Editing a minibinder against a DUF1311 domain

The surface covered by the binder was a mostly helical face of a DUF1311 domain-containing protein from Hyphomicrobiales. It combined a hydrophobic patch, charged side chains and a neighboring loop. No binding was measured; every structure and outcome here came from prediction.

Target sequence: MFKKAKRHIALVAMILIDGPAFAVEQCPVSDAATEKAGGYVEAVLAAVRNAPNCEHAVKILEACQFGDSKTNRLLEIVEGKCEPLFMPKASPAVKTAYKKAQARCDAIAVKNSGTMYQSFAAVCRAGKARDFARKYGQGRG

Starting binder, 87 residues: MISFWEFQDLYIKHPEESGKYGKEFLKKLLEKYKEDPNKYLIKLFQFLVFIYDNGNKEIYEKAKEEILKNIKPEDKEPLENVIKYIE

Co-folded model of the target and the binder:
Amino acid sequence: MFKKAKRHIALVAMILIDGPAFAVEQCPVSDAATEKAGGYVEAVLAAVRNAPNCEHAVKILEACQFGDSKTNRLLEIVEGKCEPLFMPKASPAVKTAYKKAQARCDAIAVKNSGTMYQSFAAVCRAGKARDFARKYGQGRG
Amino acid sequence: MISFWEFQDLYIKHPEESGKYGKEFLKKLLEKYKEDPNKYLIKLFQFLVFIYDNGNKEIYEKAKEEILKNIKPEDKEPLENVIKYIE
Repeated sequence: MFKKAKRHIALVAMILIDGPAFAVEQCPVSDAATEKAGGYVEAVLAAVRNAPNCEHAVKILEACQFGDSKTNRLLEIVEGKCEPLFMPKASPAVKTAYKKAQARCDAIAVKNSGTMYQSFAAVCRAGKARDFARKYGQGRG
Repeated sequence: MISFWEFQDLYIKHPEESGKYGKEFLKKLLEKYKEDPNKYLIKLFQFLVFIYDNGNKEIYEKAKEEILKNIKPEDKEPLENVIKYIE
């Protein structure tokens, strides 16, 4: 009988005094996937497109973001998976709050020079999209 | 250290312990930042976005203070420039 405790996460506290620890999550895109796609950016885009839902798409964006403006390409796909969960049923107040949050994220890149700030803006927008889907939508894990 | 998603799930599902989970995860994230500041500065920002949206103001302000206290001087202004847009 081998370690099947992973399926029983509720028992984790009994397994370890300090609990299990891993490094901060790494991008799941392999070197093989990178070669097949013709580059890292294209492999990450494929991974985000194939993500089954909003939560997984945001996870990939956050782990694999490029630190520059190319992260905006991931964002477009992520927002396309998250916004349908809440926008069709959102009240006018929720729509206004979302648009305001997104505009504030965008201001990071408008008001600060450098490609790093474009990546900050994108992760800001992705996080807001996920959080709105969690709060107001039919978010699925 | 657990993944960022596993941390988020624990944080949301256990609101009375959220301060503890946030503090523990941030400690590990800062250890990683010290090993590779260029890679982890944006992840500290991602953490703050999450805490702001899913925590209370006290937890957020404590997390922000801890981050700014423990990052390199040259990273403080870039981070401050971005966090004001989530507040």

Each variant was compared with the working design, the best binder up to that point.

The first variant, I42Q in binder helix 3, was a probable large impairment. Ile42 had rested against the target's Ser119, Phe120 and Val123, whereas glutamine left the binder without a reliable placement. A polar amide was likely costly to bury on this largely hydrophobic surface.

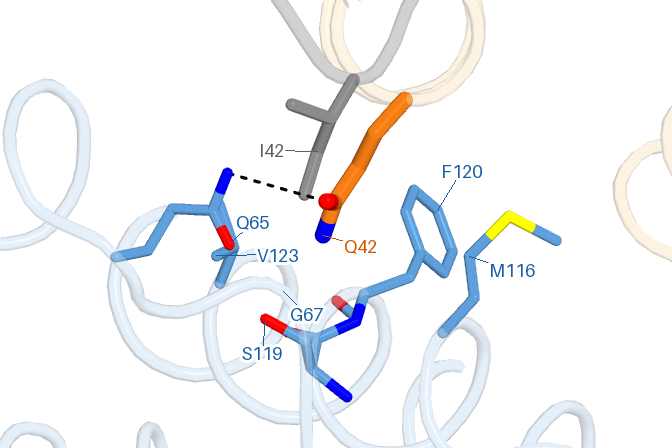
I42Q near target Ser119, Phe120 and Val123, with the old side chain gray, the new one orange and target residues blue. Here and below, any dashes link polar atoms that lie close in one sampled model; the text follows the consensus of the predictions, so the two can differ.

Together, F25Y in helix 2 and N38E in helix 3 raised predicted affinity. Neither position touched the target consistently before or after, so direct contacts did not explain the gain, and neither edit could be credited alone. Both entered the working design.

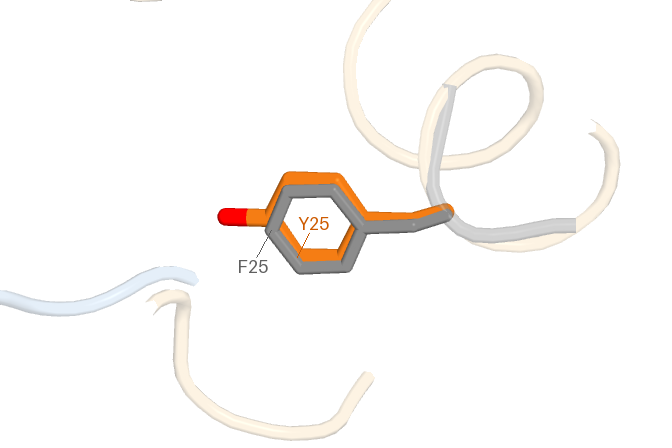
F25Y, with no target residue close enough to draw.

With M1G at the binder's N-terminus, the working design was outperformed in the prediction. Met1 had leaned on target Val24 and made a backbone hydrogen bond with Ala21; glycine only grazed Ala23 and Glu25. The binder repositioned, pairing its Ile2 backbone with target Glu25 and bringing its Ser3 against Lys59 and its Trp5 against Arg130. A smaller, more flexible terminus may have allowed this arrangement. M1G was carried forward.

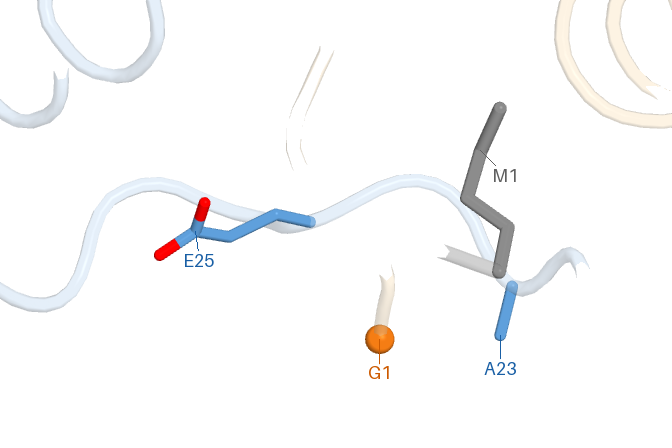
M1G near target Ala23 and Glu25, with the old binder laid onto the new pose.

W5S, in helix 1, was a probable impairment. Tryptophan had lain against target Arg130, while serine merely brushed its surroundings, and the binder moved, losing the backbone bond to Glu25. A broad aromatic ring can cover an arginine side chain in a way serine cannot.

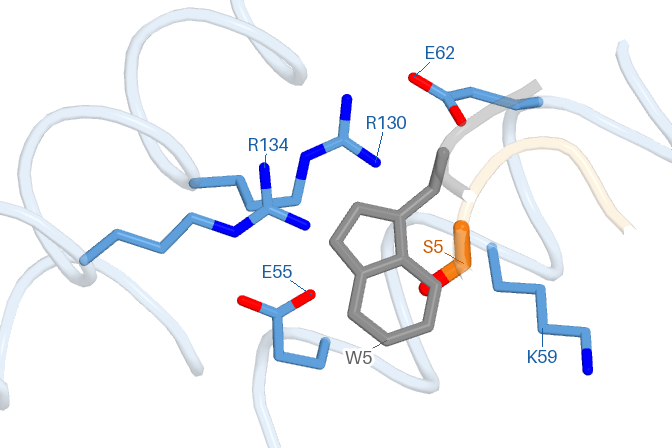
W5S among target Glu55, Lys59, Glu62, Arg130 and Arg134.

The pair F4Y and F45M lowered predicted affinity. Binder position 4 stayed against target Glu62, and Met45, in helix 3, kept phenylalanine's contacts with target Met116 and Phe120 while adding Tyr117. A flexible chain may have suited this patch less than a rigid ring, but either edit could have been responsible.

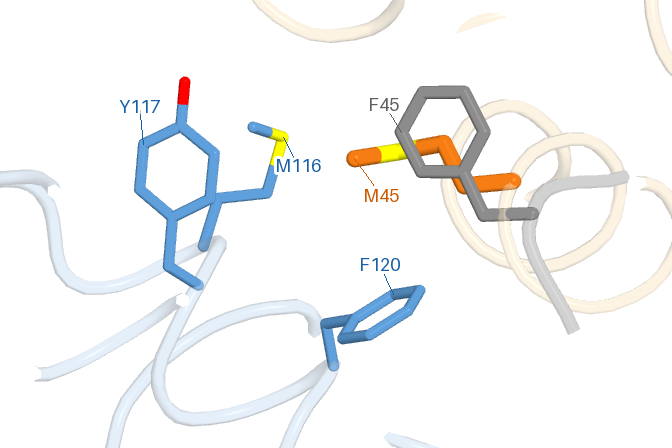
F45M beside target Met116, Tyr117 and Phe120.

Against E35D, in helix 2, the working design remained by far the better predicted binder. Neither acid had a stable target contact, yet the binder shifted and its N-terminus lost the bond to target Glu25. Aspartate favors helices less than glutamate does, so an effect on the binder's own shape was plausible.

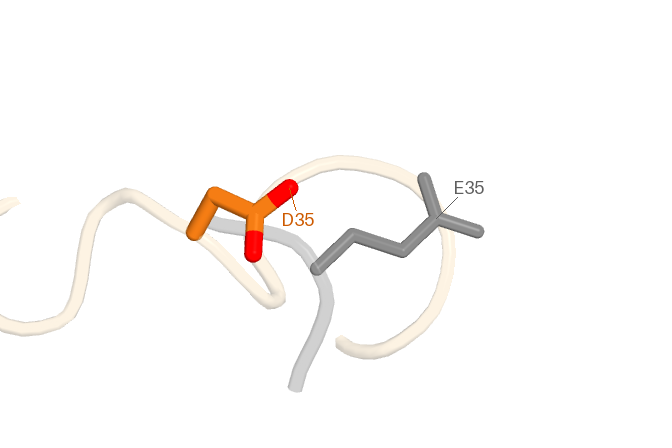
E35D, with the old binder laid onto the new pose and no target residue close enough to draw.

E6K with I42L was a probable large impairment. Binder Glu6, in helix 1, had formed a salt bridge with target Lys59, despite lying near the like-charged Glu25; lysine found no lasting partner. Leu42 retained the target's Gln65 and Met116 but lost Gly67, Ser119 and Phe120. Charge reversal and altered branching could each have contributed.

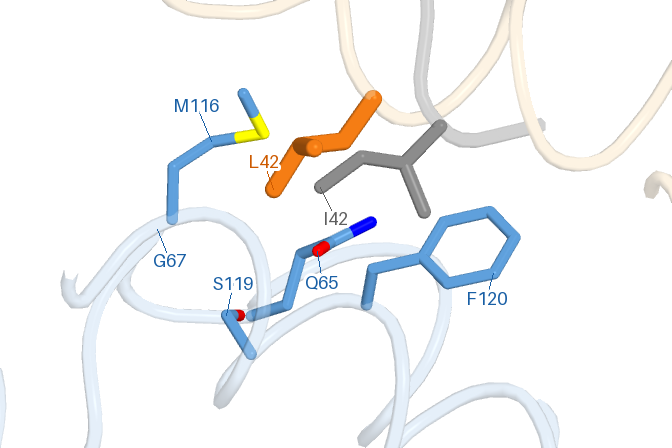
I42L near target Gln65, Gly67, Met116, Ser119 and Phe120.

S3H, in the N-terminal loop, reduced predicted affinity. Serine had touched target Glu25 and Lys59, while histidine kept only Glu25. The binder moved and lost its Ile2 backbone bond, suggesting that this spot had little room for a larger side chain.

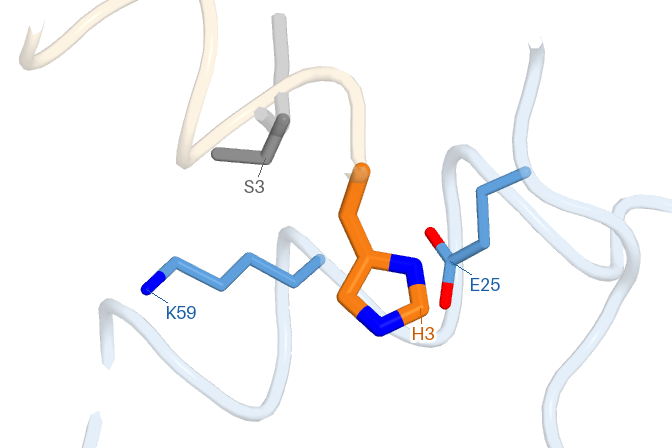
S3H beside target Glu25 and Lys59.

Set against W5Q, the working design was predicted to bind far better. Glutamine hydrogen-bonded to the backbone of target Glu55 and touched Lys59, but gave up Arg130 as the binder slid into another position. As with serine, a polar side chain apparently could not replace the large ring.

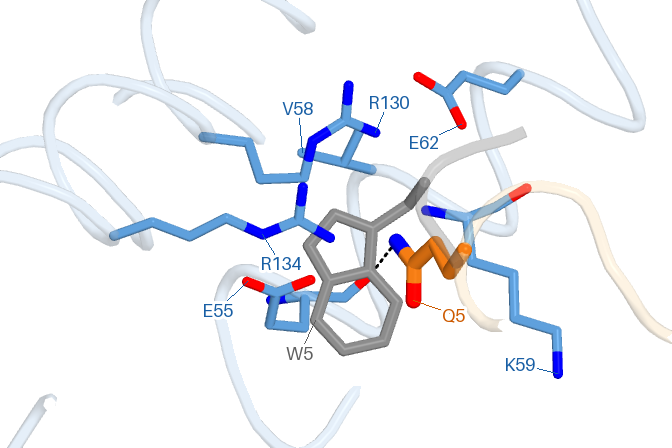
W5Q among target Glu55, Val58, Lys59, Glu62, Arg130 and Arg134.

K43S, in helix 3, was a probable improvement. Lysine had hydrogen-bonded to the backbone of target Glu62, and serine made no persistent contact. However, binder Lys39 gained a bond to the backbone of target Ala63, and binder Lys32 reached target Gln26. Removing a long, charged chain may have let its neighbors settle. The working design took on K43S.

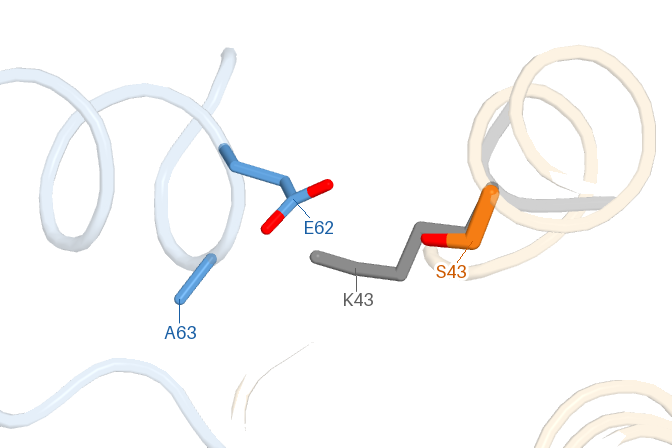
K43S near target Glu62 and Ala63.

K39M, also in helix 3, sharply lowered predicted affinity. Lys39 had hydrogen-bonded to the target's Tyr40, Ala63 and Gln65. Methionine held none of these, and the binder shifted. It is similar in length but lacks the amino group, which pointed to lysine's polar tip as the useful feature.

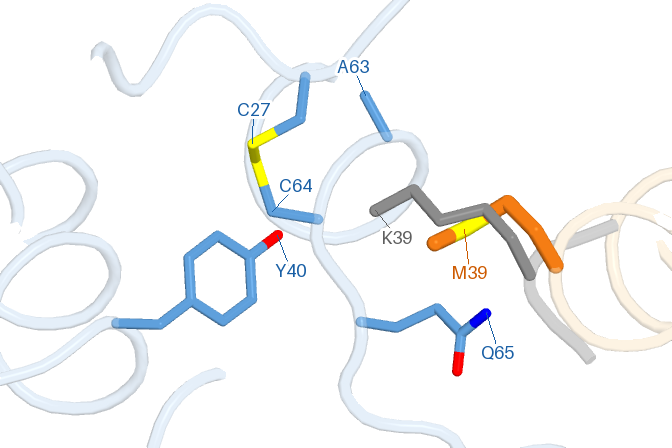
K39M near target Tyr40, Ala63 and Gln65.

Compared with Q46E, the working design was much the stronger predicted binder. Both side chains, on helix 3, touched target Val123, but glutamate also sat against the target's negatively charged Glu62. The shape had hardly changed, making repulsion the likely cause.

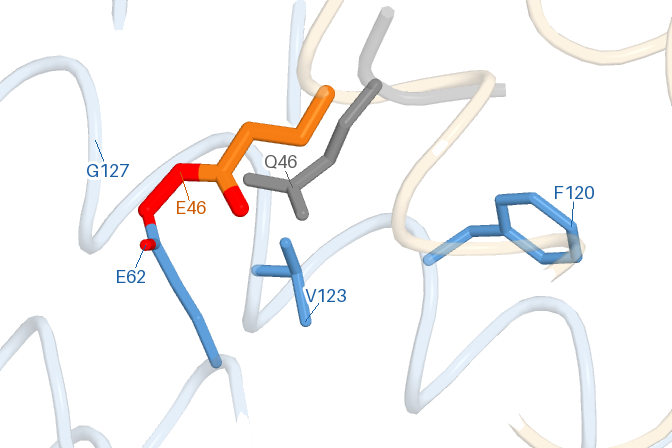
Q46E near target Glu62, Phe120 and Val123.

I42V was a probable wash. Valine kept the contacts with target Gln65, Met116, Ser119 and Phe120, losing only Val123. Like isoleucine, and unlike glutamine or leucine, it is hydrophobic and branches at the beta carbon, which may be what this site preferred. The working design kept Ile42.

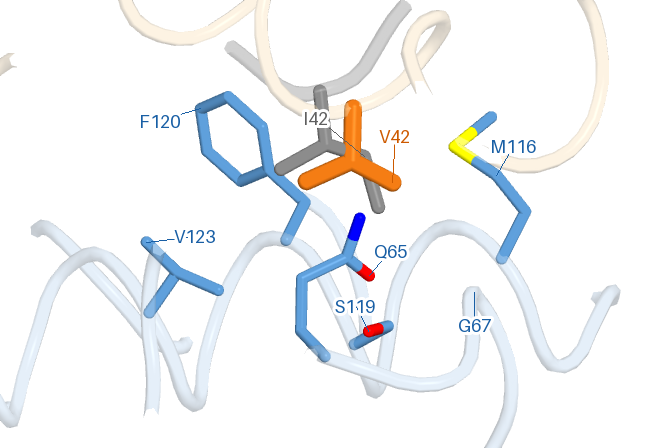
I42V among target Gln65, Met116, Ser119, Phe120 and Val123.

S3T with N81H cut predicted affinity greatly. Threonine kept target Glu25 but lost Lys59, as histidine had at that position. In binder helix 5, Asn81 had hydrogen-bonded to target Asn112 and Tyr117, whereas His81 bonded only to Asn112. The binder also moved, and the effects of the two edits could not be separated.

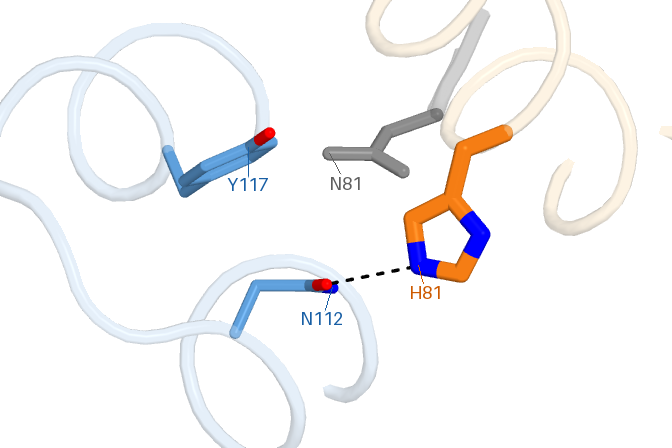
N81H beside target Asn112 and Tyr117.

When S3T was paired with Q46E, the working design stayed far ahead in predicted binding. Thr3 again missed target Lys59, and Glu46 again lay near target Glu62. Since Q46E had been very damaging alone, this said little about threonine's own cost.

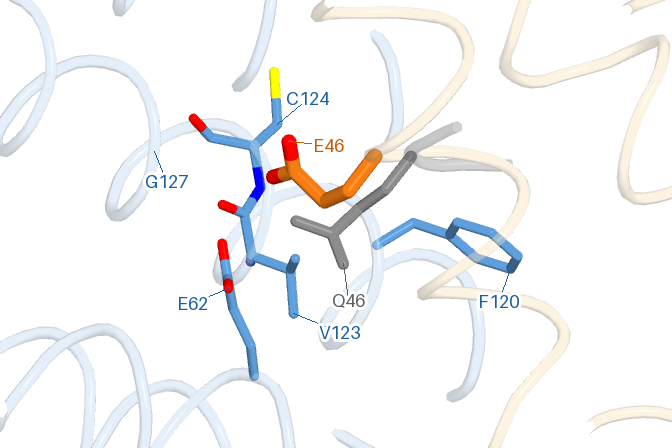
Q46E near target Glu62, Phe120, Val123 and Cys124.

F4Y with K39Y was a probable impairment. Tyr4 only skimmed target Ala23 and Glu62, where phenylalanine had rested on Glu62, and Tyr39 made none of lysine's hydrogen bonds. A new salt bridge from binder Asp53 to target Lys128 did not compensate. The result agreed with K39M, though F4Y may have contributed.

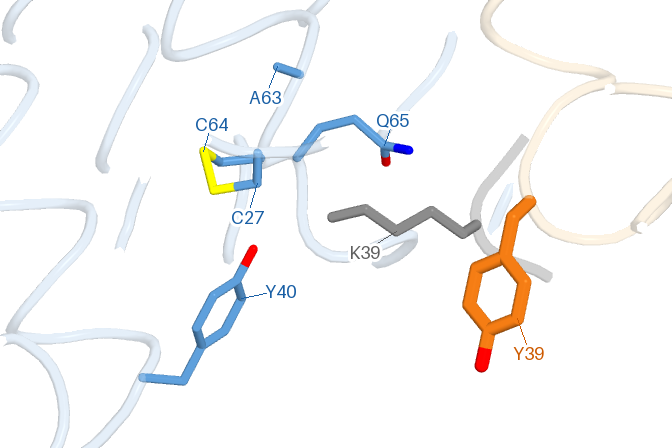
K39Y near target Tyr40, Ala63 and Gln65.

F47M, in helix 3, lowered predicted affinity by a wide margin. Neither residue engaged the target consistently, yet the binder shifted, and its Ile2, Ser3 and Trp5 lost contacts with target Glu25, Lys59 and Gly127, respectively. Phe47 may have supported the binder's fold, though the target contacts could not establish this.

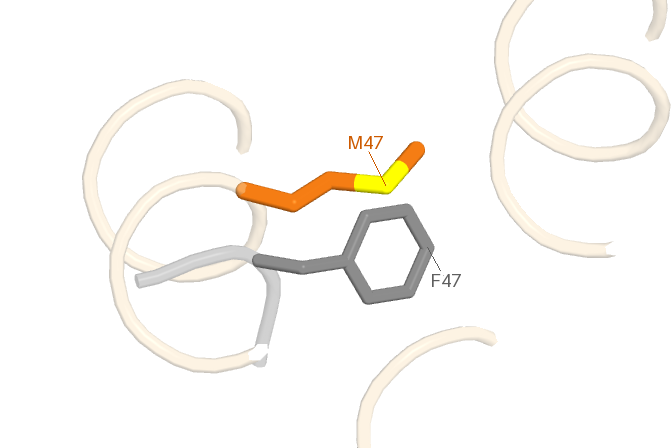
F47M, with no target residue close enough to draw.

The best design overall carried M1G, F25Y, N38E and K43S. It was predicted to bind far better than the starting binder, with a confidently modelled interface.

Final binder: GISFWEFQDLYIKHPEESGKYGKEYLKKLLEKYKEDPEKYLISLFQFLVFIYDNGNKEIYEKAKEEILKNIKPEDKEPLENVIKYIE

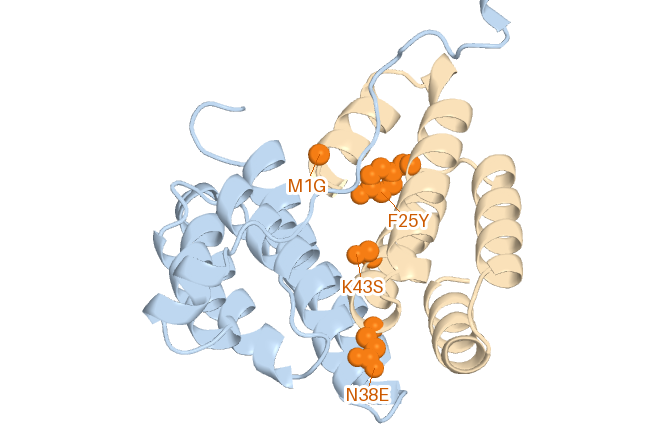
The final complex, with the target pale blue, the binder pale orange and side chains that differ from the start as orange spheres.

On the target's hydrophobic patch, around Met116, Phe120 and Val123, the predictions favored a beta-branched nonpolar residue at binder position 42, either isoleucine or valine. Binder Phe45, Val49 and Tyr85 also covered Phe120, although none was tested alone. Position 5 called for a large aromatic ring, with tryptophan contacting target Val58, Lys59, Glu62 and Arg130.

Among the polar positions, the predictions favored lysine at binder position 39 for bonding to target Tyr40, Ala63 and Gln65, neutral glutamine at 46, and small residues at 1, 3 and 43. The final model also paired binder Glu6, Asp9 and Asp53 with basic target residues, and binder Asn81 with target Asn112 and Tyr117. Along the target's loop, binder Ile2 made backbone bonds to Ala23 and Glu25, while binder Tyr25 now lay against Phe22 and Val24.

The changes to avoid, by these predictions, were a polar residue at binder position 42, a negative charge near target Glu62, a bulky residue at binder position 3, and removal of the Trp5 ring or the Lys39 amino group. Binder Glu35 and Phe47 were also best left alone, even though neither had a stable contact with the target.